Changes to an antibody Fv directed at a C-type lysozyme inhibitor domain

The target was a C-type lysozyme inhibitor domain-containing protein: MARLVAFIAVLLTLTSYTAFADTHYKCVLTHSIQRPDGDDSAEVLNKDARVTDAGNTFTVSPDGMKTITSPELTDIIGQNNQPMKAGTANHLMYIHVQNSFVIANETEGYIYADCVKIDTK

The starting Fv, with heavy (H:) and light (L:) chains each numbered sequentially, was: VH: QVQLVQSGAEVRKPGASTKVSCKASGYKFTKLNMHWVRQAPGQGLEWMGIIEVGNGDTTYAQKLQGRVTMTRDTSTSTVYMELSSLRSEDTAVYYCARLYRSPFGLFPFLGYWGQGTLVTVSS VL: QSVLTQPSSVSGTPGQRVTISCSGSSSFVGVGLVNWYQQLPGTAPKLLIYGNILRYSGVPDRFSGSKSGTSASLAISGLQSEDEADYYCAAVDSNGTWQVFGGGTKLTVL

All structures and binding effects were computed predictions, not measurements.

The first variant was H:R98F/L:G32F/L:Y50N. In the starting design, H:R98 of CDR-H3 hydrogen-bonded to the backbone of target P36, framework residue L:Y50 lay against target E106 and bonded to its backbone, and L:G32 of CDR-L1 had no consistent contact. The variant was predicted to bind more weakly, so the starting design remained the template, the best design so far. No reliable complex was obtained. Loss of the backbone bonds may have contributed, but the changes could not be separated.

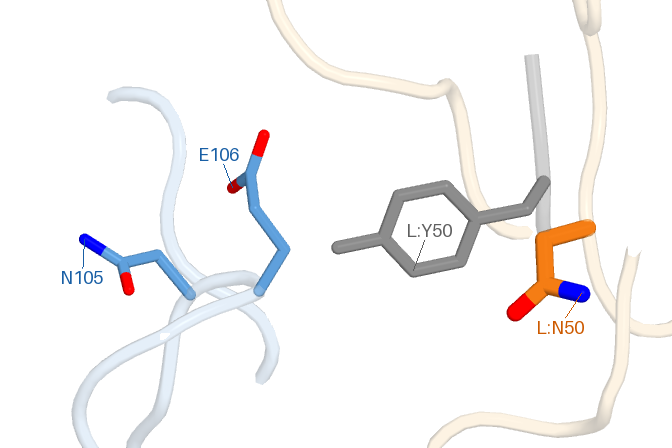
L:Y50N beside target N105 and E106, with the old side chain gray, the new one orange and target residues blue. Throughout, dashed lines are the polar contacts of just the one model drawn; only those that persist from model to model count as bonds in the text.

H:S102V replaced a CDR-H3 serine that touched target E106 and hydrogen-bonded to its backbone. The change was predicted to be neutral and was not kept. Valine preserved the contact without the bond, suggesting that the hydroxyl was dispensable here.

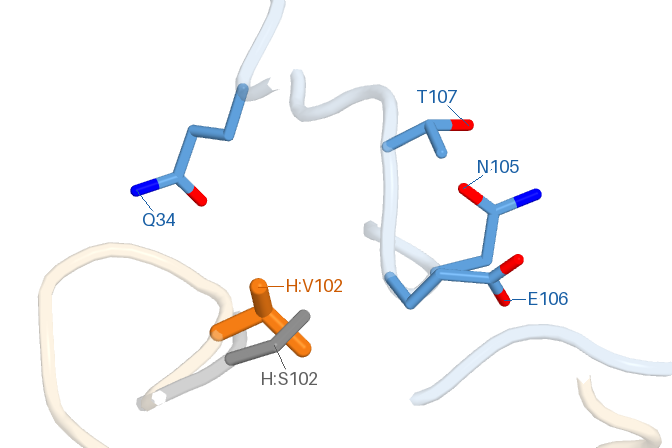
H:S102V with target Q34, N105, E106 and T107.

In H:F104L/L:W98Y, the original CDR-H3 phenylalanine covered target S32, Q34, V102, E108, G109 and I111, and its backbone bonded to Q34. The CDR-L3 tryptophan had no lasting contact. This variant scored about level with the template, which was retained. Leucine reached only target I111, L:Y98 remained disengaged, and H:R101 gained a hydrogen bond to target Q79. The phenyl ring apparently mattered less than its footprint implied.

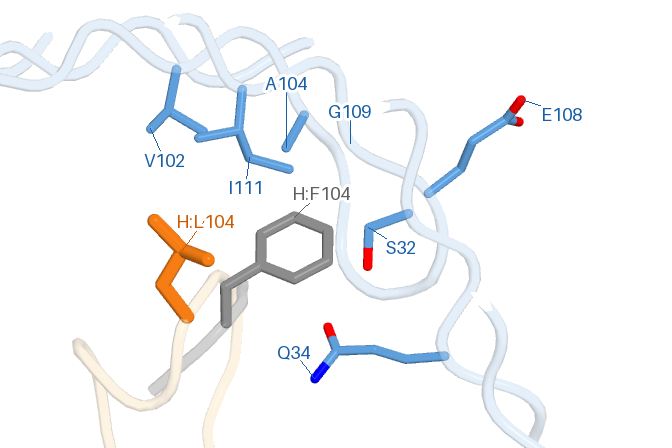
H:F104L among target S32, Q34, V102, E108 and I111.

H:Y27W/H:F104G/H:F109Y removed that same ring, enlarged a CDR-H1 tyrosine resting on target D37, and added a hydroxyl to H:F109, a CDR-H3 residue without steady contact. The result was a predicted gain, and the variant became the template. The Fv shifted on the target: H:W27 lay on P36, H:G104 grazed I111 and H:Y109 grazed E106. H:S102 exchanged its packing on target E106 for M93, while H:P103 settled against E106 and E108. Glycine may have let CDR-H3 reseat, although this variant did not isolate any one change.

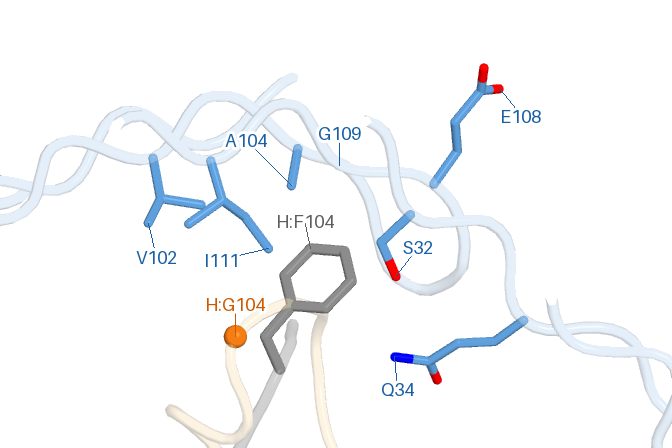
H:F104G among target S32, Q34, V102, E108 and I111.

H:W27Y reverted only the tryptophan lying on target P36. It scored below the template and was dropped. Tyrosine returned to target D37, H:R98 regained its bond to P36, and H:Y100 engaged Q34 and D40, but light-chain contacts with Q79, A86 and M93 disappeared. Tryptophan therefore appeared to contribute in this background, plausibly because its broad indole face suits a proline ring.

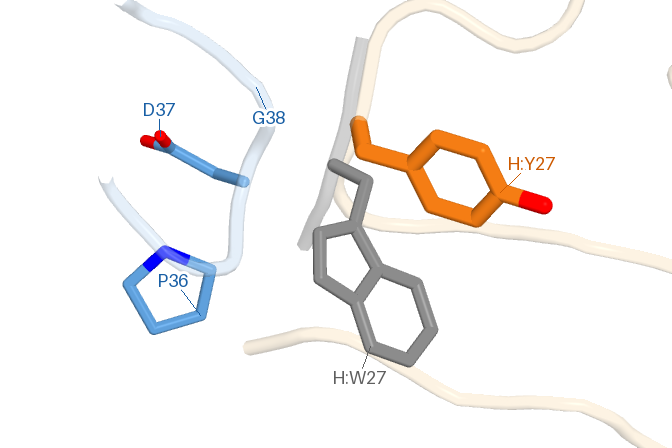
H:W27Y beside target P36, D37 and G38.

H:W27Y/H:K28T/H:Y109F combined that reversion with changes at H:K28, which brushed target P36, D37 and G38, and at H:Y109, which brushed E106. The set was predicted to be deleterious and was not kept. H:Y27 again rested on target D37, H:T28 only grazed it, and H:F109 packed against E106. The surrounding contacts moved much as in the preceding variant, so removal of the tryptophan could have sufficed to explain the result.

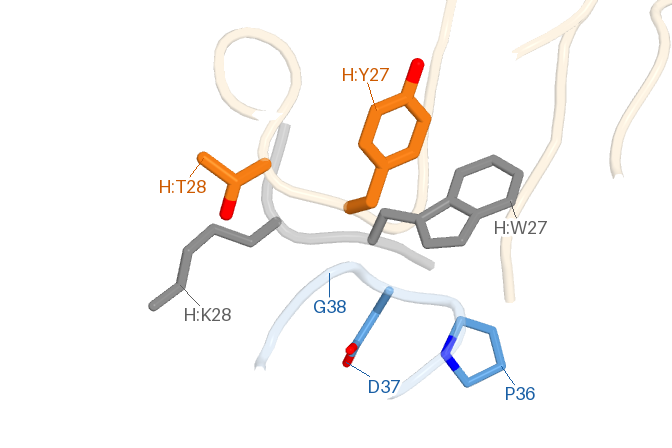
H:W27Y/H:K28T beside target P36, D37 and G38.

L:S57Y enlarged a CDR-L2 serine whose backbone hydrogen-bonded to target E106. A predicted loss followed, and serine stayed. The complex could not be modelled with confidence, leaving it only a possibility that the ring crowded the close approach to E106.

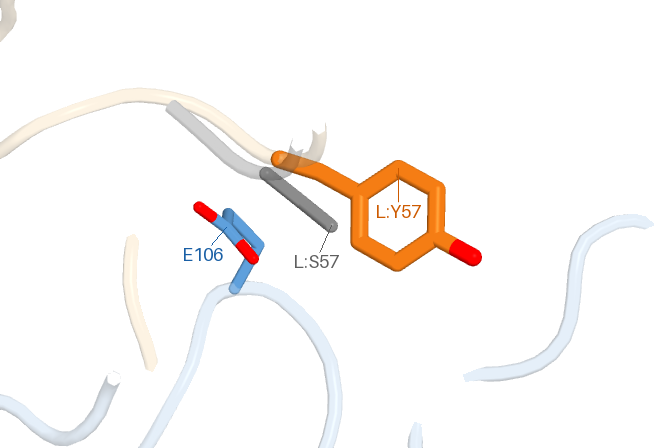
L:S57Y near target E106, with the variant laid onto the template's pose.

The neighbouring change, L:Y56Q, removed a ring that packed against target E106. This variant was predicted to bind far more weakly and was discarded. It yielded no dependable pose, but as a single change it identified L:Y56 as a sensitive position. Flexible glutamine probably could not replace the flat surface that tyrosine offered to the glutamate.

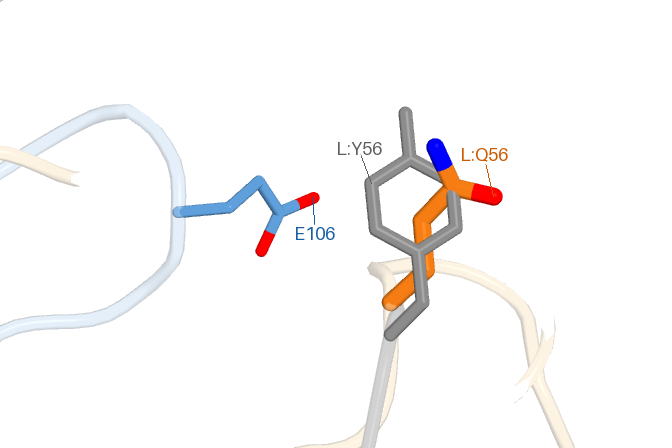
L:Y56Q near target E106.

H:G104T/L:L33Q/L:Y56M altered that tyrosine again, along with the glycine grazing target I111 and a CDR-L1 leucine lightly touching target I77 and G78. It scored far below the template, which was retained. The new contacts could not be assigned reliably. The result was consistent with a need for a ring at L:56, although the other changes may have shared responsibility.

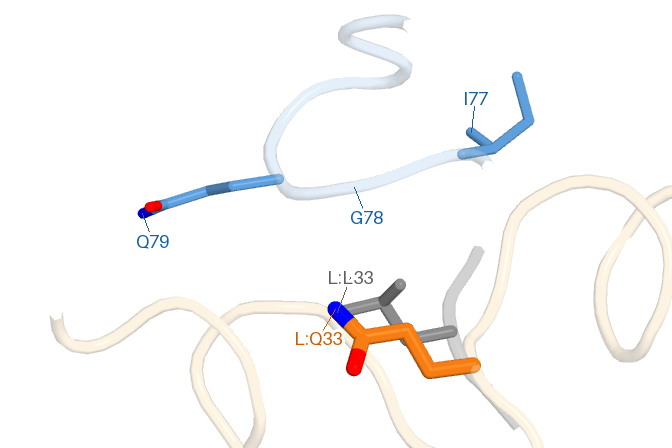
L:L33Q beside target I77, G78 and Q79.

H:G104R placed a long, charged side chain where glycine had scarcely reached target I111. Neither gain nor loss was predicted, and glycine was kept. Arginine lay against target I111 and H:K28 gained a backbone bond to P36, while H:S102 returned from M93 to E106 and H:P103 left E106 and E108. These exchanges may have cancelled out, and H:104 seemed to tolerate very different side chains.

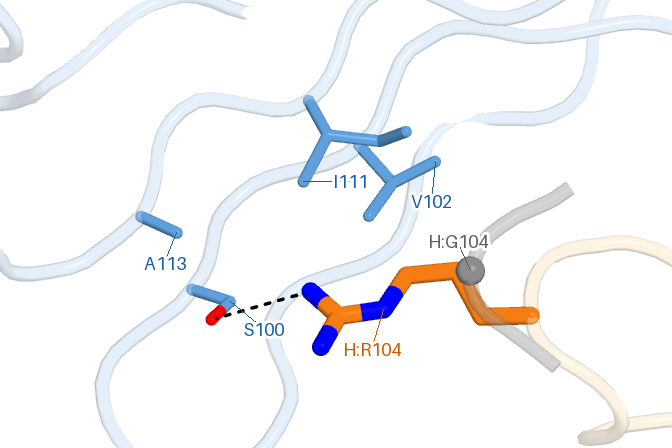
H:G104R with target S100, V102, I111 and A113.

H:Y100W/H:S102T changed two CDR-H3 residues, a tyrosine that had no stable contact in this template and a serine resting on target M93. The variant was predicted to bind far more tightly and became the template. Tryptophan packed against target Q34, R35, P36 and T107 and hydrogen-bonded to the E106 backbone, while threonine touched M93 and E106. H:R98 also recovered its bond to target P36, and H:P103 reached Q34. An indole bridging two target loops, with its NH as a donor, was a likely explanation, but neither change was tested alone.

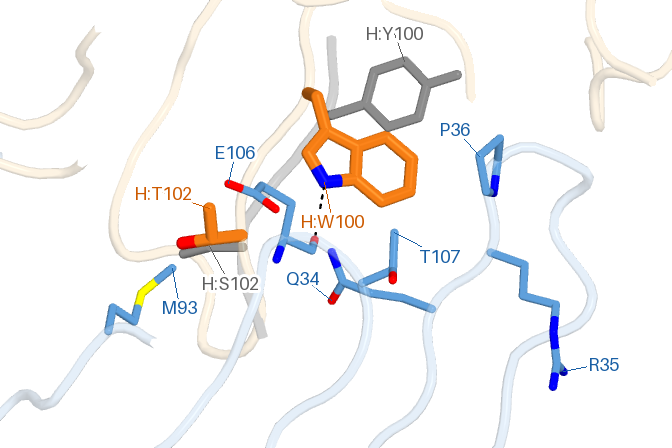
H:Y100W/H:S102T with target Q34, R35, P36, M93, E106 and T107.

L:L54F replaced a CDR-L2 leucine in contact with target M93. The change was predicted to be beneficial and entered the template. Phenylalanine kept target M93 and added T88 and I95, probably covering this largely nonpolar strand surface more fully. Elsewhere, H:K28 met target G38 and the backbones of H:L106 and L:S94 bonded to Q79 and N80, respectively, while L:I53 left A86.

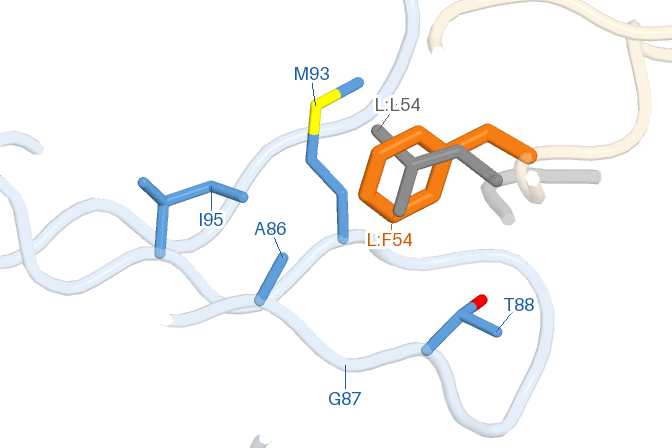
L:L54F with target A86, G87, T88, M93 and I95.

H:R98L/H:G105S/L:L33T changed the arginine bonded to target P36, a CDR-H3 glycine whose backbone bonded to target Q79, and the leucine now packed against target G78. The predicted loss was large, and the template stood. Neither H:L98 nor H:S105 held a steady contact. H:V2 lost target P36 and D37, and H:W100 lost R35. A new bond from L:T33 to target Q79 and contacts of H:W27 with Q34 and R35 evidently did not compensate. CDR-H3 may have been disturbed, but no single change could be blamed.

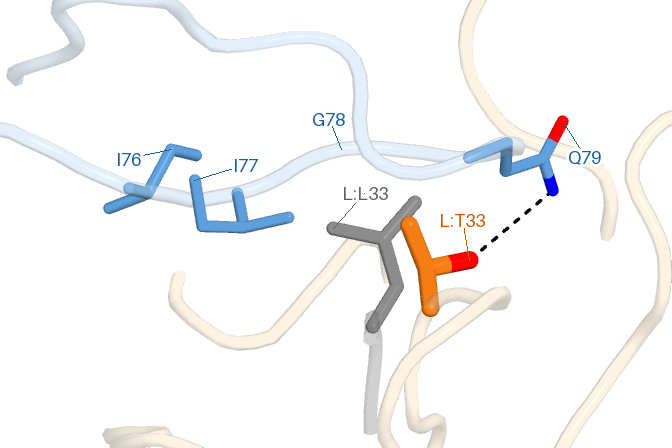
L:L33T beside target I76, I77, G78 and Q79.

L:V92K put a charge at a CDR-L3 position with no persistent target contact. It was predicted to be neutral and was not adopted. Lysine only brushed target N80, and the backbone bond between L:S94 and N80 was lost, suggesting that this edge of the interface contributed little.

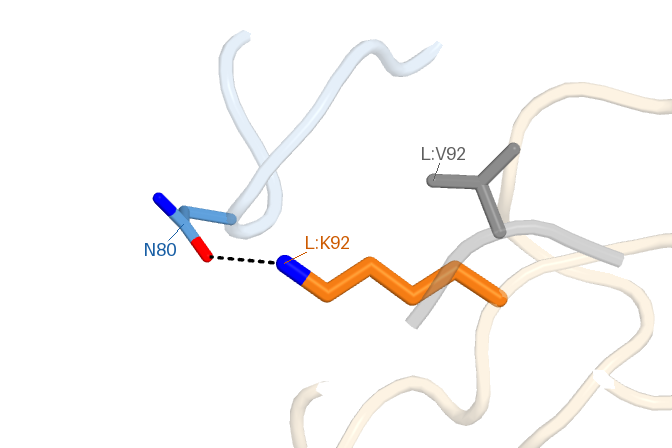
L:V92K near target N80.

The best design overall carried H:Y27W/H:Y100W/H:S102T/H:F104G/H:F109Y/L:L54F. Its interface was modelled with confidence, and it was predicted to bind far more tightly than the starting Fv.

Its sequence was: VH: QVQLVQSGAEVRKPGASTKVSCKASGWKFTKLNMHWVRQAPGQGLEWMGIIEVGNGDTTYAQKLQGRVTMTRDTSTSTVYMELSSLRSEDTAVYYCARLWRTPGGLFPYLGYWGQGTLVTVSS VL: QSVLTQPSSVSGTPGQRVTISCSGSSSFVGVGLVNWYQQLPGTAPKLLIYGNIFRYSGVPDRFSGSKSGTSASLAISGLQSEDEADYYCAAVDSNGTWQVFGGGTKLTVL

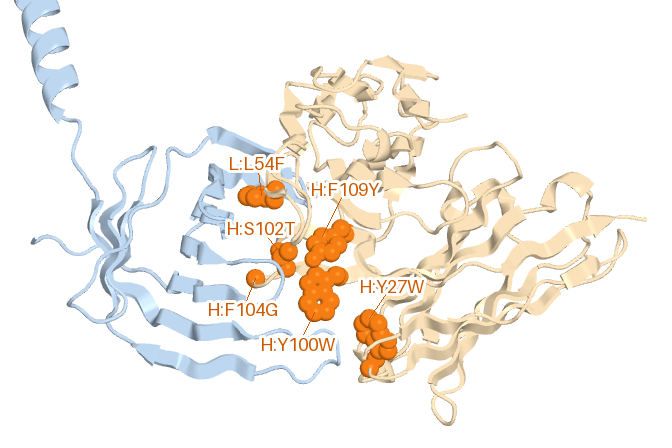
The whole final complex, with the target pale blue, the binder pale orange and side chains differing from the start as orange spheres.

Overall, the predictions favored aromatic side chains on three parts of the target. The P36 loop suited tryptophan at H:27, the strand surface of T88, M93 and I95 suited phenylalanine at L:54, and the E106 loop suited tyrosine at L:56, with a small serine beside it at L:57. The largest predicted gain came from tryptophan at H:100, spanning both loops, together with threonine at H:102. H:P103 and H:F107 also made broad contacts in the final model, but were never varied.

The predictions argued most directly against glutamine at L:56 and against tyrosine at L:57 or H:27. They also favored keeping the hydrogen-bonding residues H:R98, H:G105 and L:Y50, and the leucine at L:33, although that evidence came only from combined changes. No large side chain was needed at H:104, and a positive charge there or at L:92 brought no predicted benefit.